# Replacements in a nanobody against fatty acid binding protein 6

The starting design was a 112-residue nanobody (VHH) modelled against fatty acid binding protein 6 from Estrildidae. All structures and binding outcomes here are computer predictions, not measurements.

Target sequence: MAFSGKYEFEGDENYDAFVQKIGLPSDKVEMGRNCKIVTEVVQNGNDFTWTQHFPGGRTTTNTFTVGKEADMETMGGKKFKATVKMEDGKLVADFPNYRHTAEICGGKLVEISTSSGVVYKRTSKKIA

Starting nanobody: EVQLVESGGGLVQAGGSLRLSCVASGIELSYLALAWYRQPPGNERDWVATILEFMEFYADSVKGRFTVSRDNAKNTLYLQMNSLEPEDTATYYCWDPLRNIWGQGTLVTVSS

Residues are numbered sequentially along each chain, without an antibody numbering scheme.

In the starting model, the binder's CDR1 placed Y31 and L32 against target F95, Y98 and F18. In CDR2, binder F54 met target M75, and binder F57 lay over target L24 and K28. From CDR3, binder W95, P97 and L98 surrounded the helical target residue I22. The framework also took part, with binder D60 forming a salt bridge to target K28.

Each step made paired replacements in the binder and was compared with the best design so far.

## Step 1: L32Q + F54I

With L32Q + F54I, the binder was predicted to bind less tightly, and the starting design was kept. Binder L32 had touched target F18, Y98 and S115, while binder F54 met target F54 and shared a backbone hydrogen bond with target M75. The variant could not be placed reliably. Polar glutamine may have suited the aromatic patch poorly, though isoleucine could also have been responsible.

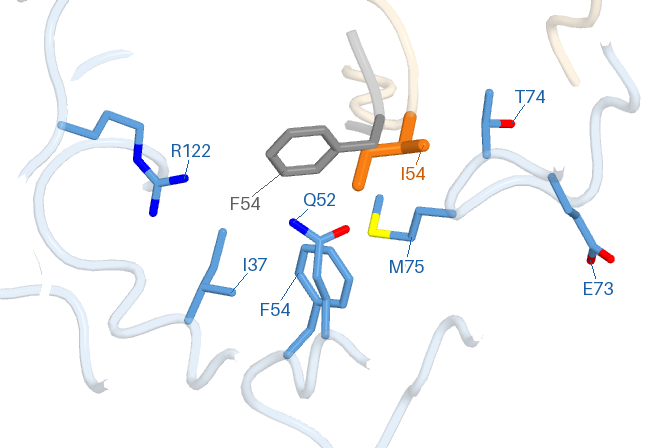
F54I laid onto the earlier pose, with the old side chain gray, the new one orange and target residues, including I37, F54 and M75, blue. Dashes in these pictures mark polar contacts in a single prediction; the discussion ignores those that don't recur across predictions.

## Step 2: F57G + R99G

The model suggested that F57G + R99G plausibly weakened binding, so the pair was dropped. Binder F57 had covered target L24 and K28, and binder R99 had rested against target N97. No dependable pose emerged. Glycine removes the side chain and loosens the backbone, and either effect could have mattered.

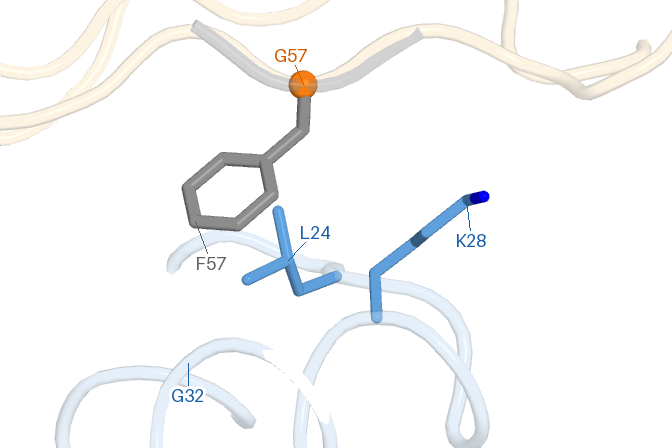
F57G laid onto the earlier pose, beside target L24, K28 and G32.

## Step 3: Y31I + R99N

Y31I + R99N appeared beneficial to predicted binding, and this became the best design so far. Binder I31 kept the tyrosine's contacts with target F95 and Y98. In CDR3, binder N99 hydrogen-bonded to target N97, which arginine had only leaned against.

Binder L98 also gained a backbone hydrogen bond to target S116, while binder E53 lost its bond to target S113. A short amide may fit this polar loop better than a long, charged side chain, but the two replacements were not separated.

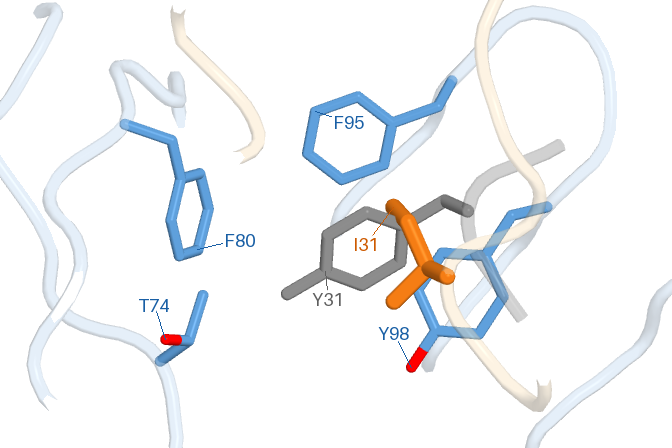
Y31I among target T74, F80, F95 and Y98.

## Step 4: L32F + N99V

With L32F + N99V, the binder was expected to hold the target less tightly, and neither replacement was kept. Binder L32 had contacted target F18, Y98, S113 and S115, and binder N99 had bonded to target N97. The new pose was uncertain, but valine's side chain cannot form that hydrogen bond.

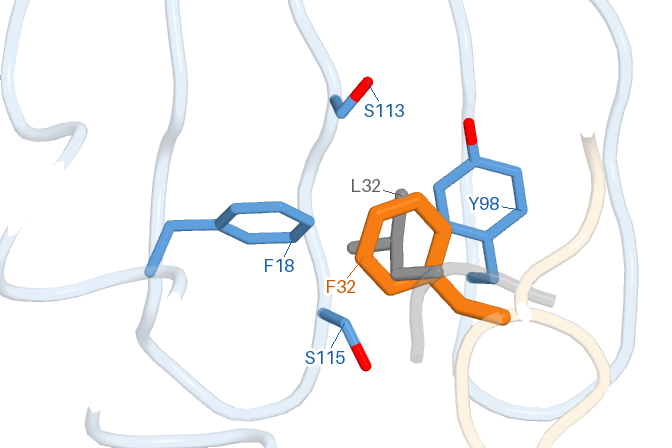
L32F near target F18, Y98, S113 and S115.

## Step 5: L32F + N99Y

L32F + N99Y plausibly made binding far worse in the model and was discarded. The same leucine and asparagine contacts were at stake, again without a trustworthy pose. This variant differed from the previous one only at binder position 99, suggesting that, alongside F32, bulky tyrosine was tolerated even less than valine.

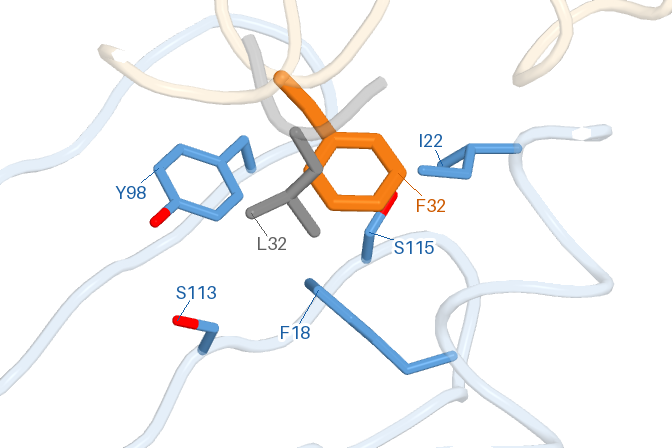
L32F with target F18, I22, Y98, S113 and S115.

## Step 6: I31V + L98G

I31V + L98G appeared strongly detrimental to predicted binding, leaving the step 3 design in place. Binder I31 had touched target F95 and Y98, while binder L98 lay against target K21 and I22. Both replacements removed nonpolar surface, a possible cause, although the model settled on no clear arrangement.

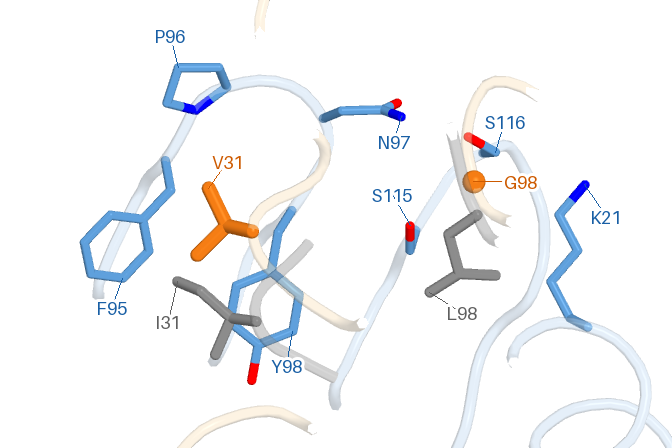
L98G and I31V, with target K21, F95, Y98 and S116 among the residues drawn.

## Step 7: F54W + L98F

With F54W + L98F, the binder was predicted to bind more tightly, and both were carried forward. Binder F54 had by now been touching target I37 and M75, whereas W54 reached target F18, C35, I37, F54 and Y120.

Binder F98 retained the leucine's contacts with target K21, I22 and S116. It added target F18, S115 and V118, plus a backbone hydrogen bond to target N97. The larger rings probably filled nonpolar space more fully, enough to outweigh binder R70 approaching the like-charged target K78. Neither replacement can be credited alone.

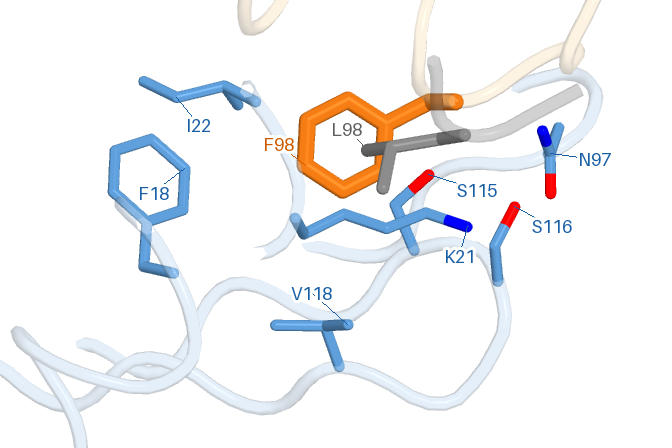
L98F among target F18, K21, I22, N97, S115, S116 and V118.

## Step 8: P97I + F98L

P97I + F98L plausibly caused a large loss of predicted binding and was set aside. Binder P97 had rested on target I22, next to the broad contacts of binder F98. The variant's placement was unresolved. Leucine had served at position 98 before, so losing proline's restraint on CDR3 may have added to the cost of losing the ring.

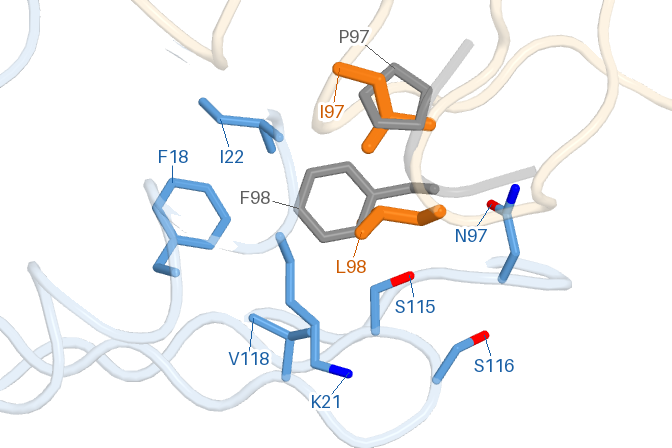
F98L and P97I near target F18, K21, I22 and V118.

## Step 9: F57Y + Y58L

F57Y + Y58L appeared detrimental to modelled binding and was not retained. Binder F57 had spanned target L24, K28, M31 and G32, but Y57 kept only L24 and K28. Binder Y58 had made a backbone hydrogen bond to target K28, which L58 merely grazed.

Binder Y37 gained a hydrogen bond to the backbone of target G23, and binder T50 met target L24. These gains apparently did not offset the looser fit along the helix.

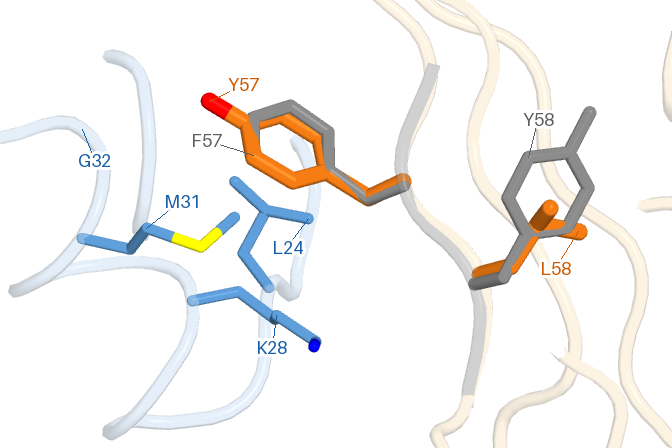
F57Y and Y58L, with the old binder laid onto the new pose, near target L24, K28, M31 and G32.

## Step 10: L32F + M55R

With L32F + M55R, predicted binding was much weaker, and the step 7 design stood. Binder F32 kept the leucine's contacts with target F18 and Y98 and added S113. Binder M55 had lain against target M31 and G32, whereas R55 hydrogen-bonded to the backbone of M31.

Binder P97 gained a backbone bond to target K21, but binder W54 lost target F18 and Y120. The new hydrogen bonds may have been poor compensation for lost nonpolar contact.

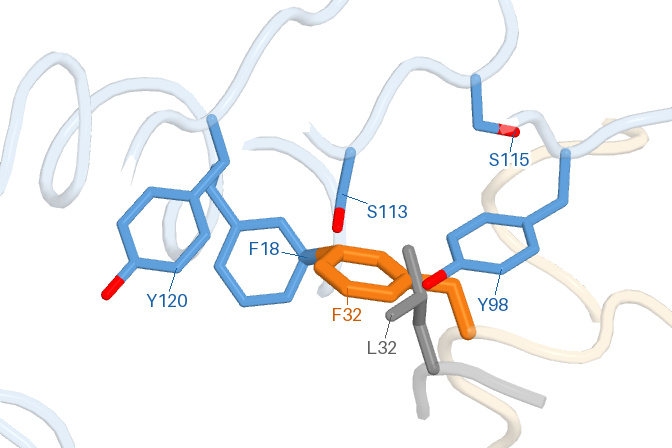
L32F beside target F18, Y98, S113, S115 and Y120.

## Step 11: L29E + L32I

By the model's estimate, L29E + L32I plausibly made binding much worse, and it was not adopted. Binder L29 had no consistent partner, while E29 hydrogen-bonded to target N97. Binder I32 touched target F18 and Y98, as leucine had.

Despite small gains elsewhere, binder I31 lost target Y98 and binder F98 lost target V118. Disturbed neighbours may have contributed, but the contacts do not explain so large a drop.

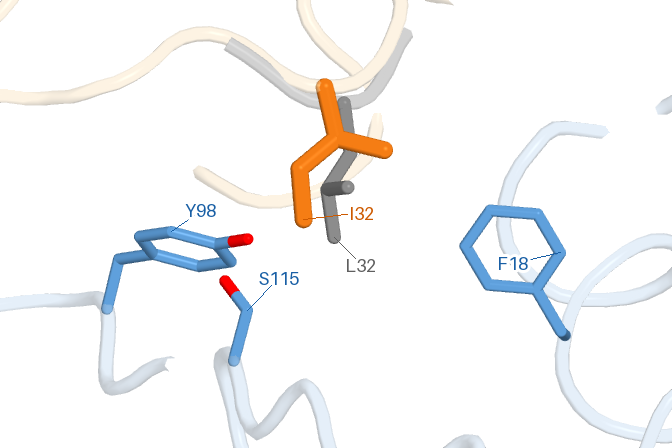
L32I next to target F18, Y98 and S115.

## Step 12: E28I + T50S

E28I + T50S appeared highly detrimental to predicted binding and was dropped. Binder E28 had lacked a stable target contact, and binder T50 had only brushed target L24. The variant had no reliable pose, and those sparse contacts leave the result unexplained.

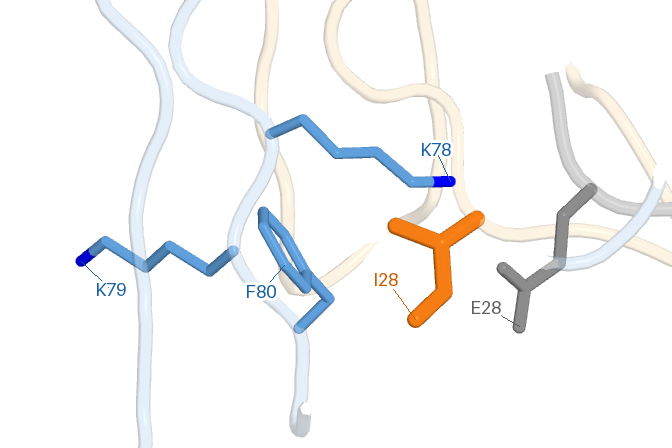
E28I laid onto the earlier pose, near target K78, K79 and F80.

## Step 13: L32I + F57M

With L32I + F57M, the binder was expected to bind far less tightly, so the best design so far was unchanged. Binder L32 had met target F18 and Y98, and binder F57 had covered target L24, K28, M31 and G32. No convincing complex was found. Flexible methionine may substitute poorly for a flat ring, though I32 had also accompanied a large loss in step 11.

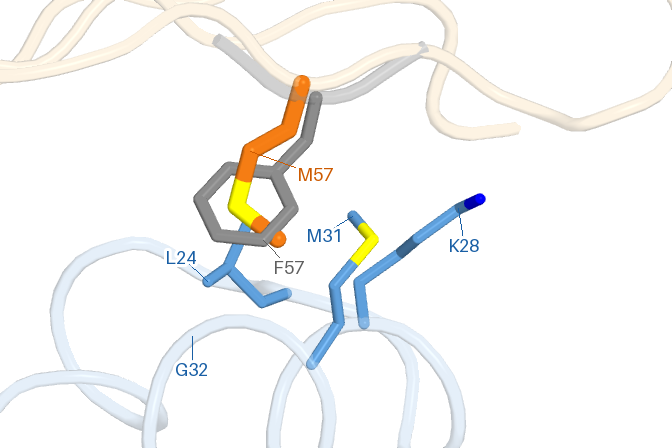
F57M beside target L24, K28, M31 and G32.

## Step 14: I31W + L32W

I31W + L32W plausibly improved predicted binding, giving a new best design so far. Binder W31 kept target F95 and Y98, added T74 and F80, and formed a backbone-to-backbone hydrogen bond with target P96. Binder W32 kept target F18 and Y98 and extended to S113, T114, S115 and Y120. Meanwhile, binder W54 left target I37 and Y120 for M75.

The broad indole rings probably covered the target's strands more completely. Aromatic character at position 32 was no guarantee, since every variant with F32 had scored below its parent. Tryptophan's reach, or its pairing with W31, may have made the difference.

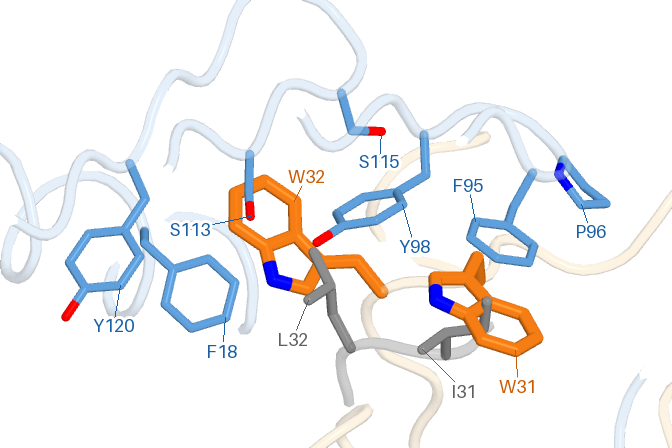
L32W and I31W among target F18, F95, P96, Y98, S113, S115 and Y120.

## Step 15: W31A + W54D

W31A + W54D appeared severely detrimental to computed binding, and both tryptophans were kept. Binder A31 preserved the contacts with target F95, Y98 and P96 but lost T74 and F80. Binder W54 had touched target M75, while D54 met T74 and M75 and hydrogen-bonded to the M75 backbone.

Binder E53 and P97 also gained hydrogen bonds. Even so, removing large rings and bringing a charge into nonpolar surroundings probably cost more.

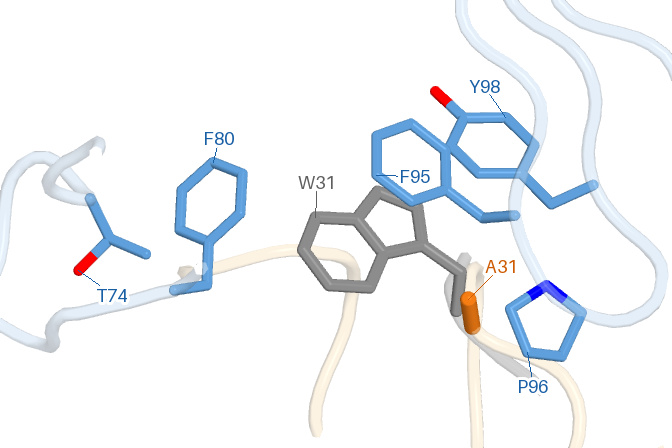
W31A with target T74, F80, F95, P96 and Y98.

## Step 16: E28G + W32R

With E28G + W32R, the binder was predicted to bind much less tightly, and the pair was discarded. Binder E28 had come to rest against target P96, and binder W32 had bridged target F18 and the strands. The model could not position the variant with any certainty. Burying arginine's charge among aromatic rings is one possible penalty.

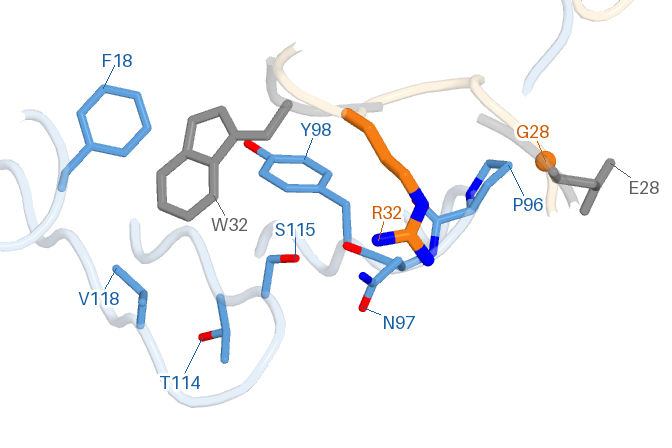
W32R and E28G laid onto the earlier pose, near target F18, P96, Y98 and S115.

## Step 17: L29K + Y58K

L29K + Y58K plausibly brought a steep fall in predicted binding and was not carried forward. Binder L29 had only skimmed target P96, and binder Y58 had bonded through its backbone to target K28. Lysine at position 58 might repel that target lysine, but without a settled pose this remains conjecture.

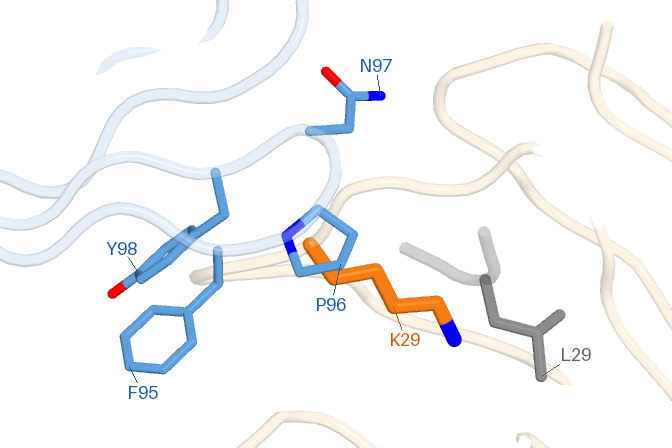
L29K laid onto the earlier pose, beside target F95, P96, N97 and Y98.

## Step 18: A33L + L52M

A33L + L52M appeared very detrimental to modelled binding, so the step 14 design remained. Binder A33 had sat against target I22, and binder L52 against target F18. No well-defined pose resulted. Leucine may have crowded a space suited to alanine, although methionine's part is unknown.

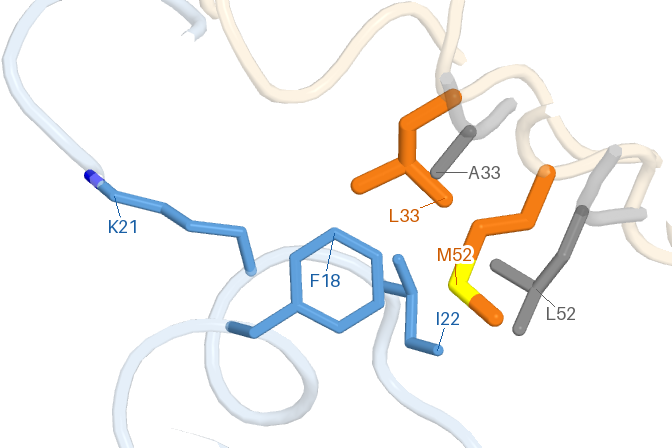
L52M and A33L near target F18, K21 and I22.

## Step 19: F57V + F98I

With F57V + F98I, the binder was expected to bind far less tightly, and neither was kept. Binder V57 retained target K28 but lost L24 and M31. Binder I98 kept only its backbone hydrogen bond to target S116, giving up F18, K21, I22, N97, S115 and V118. Binder E28 also left target P96. The smaller, branched side chains apparently could not cover what the rings had.

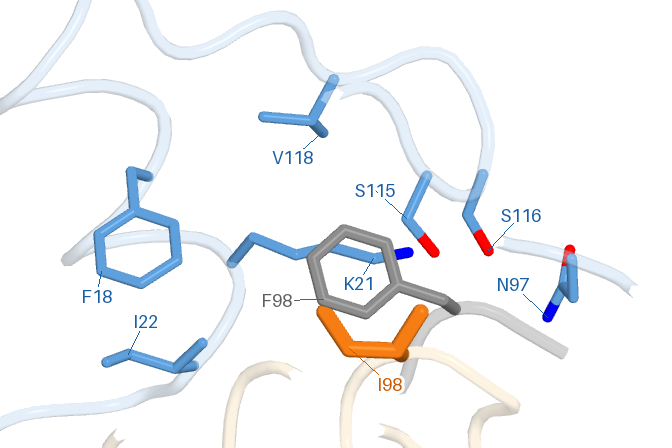
F98I among target F18, K21, I22, N97, S115, S116 and V118.

## The resulting design

The best design overall came from step 14 and carried Y31W + L32W + F54W + L98F + R99N relative to the start. Its predicted binding was far better than the starting design's, and its modelled interface was moderately confident.

Final nanobody: EVQLVESGGGLVQAGGSLRLSCVASGIELSWWALAWYRQPPGNERDWVATILEWMEFYADSVKGRFTVSRDNAKNTLYLQMNSLEPEDTATYYCWDPFNNIWGQGTLVTVSS

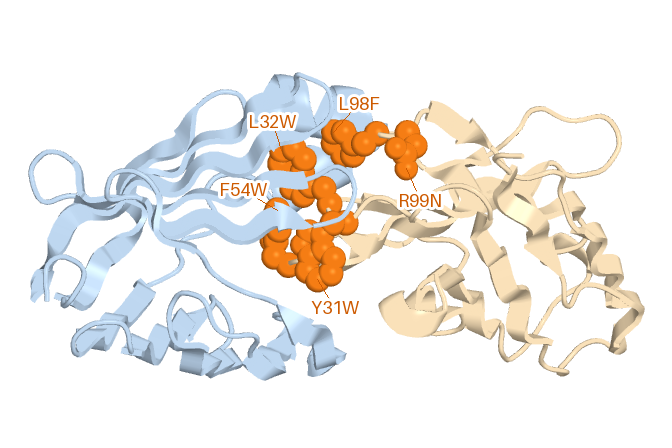
The whole final complex, with the target pale blue, the binder pale orange and side chains that differ from the start as orange spheres.

## What this target wants from a binder

The predictions favored broad aromatic coverage of the target's helices and strands, although paired replacements leave individual contributions uncertain. In the binder's CDR1, they favored W31 against target F80, F95 and Y98, together with W32 between target F18 and Y120. In CDR3, they favored F98 across target F18, K21, I22 and V118, followed by the small, polar N99 bonding to target N97.

In CDR2, the preferred design had F57 over target L24, K28 and M31, and W54 by target M75, though that tryptophan's partners varied between models. It also preserved small A33 and rigid P97 beside target I22, and the Y58 backbone bond and D60 salt bridge to target K28.

The predictions argued against shrinking the interface rings, introducing glycine into the loops, or placing charges on nonpolar patches. Extra hydrogen bonds did not rescue variants that gave up nonpolar contact, and added bulk was favored only at particular positions and in particular pairings.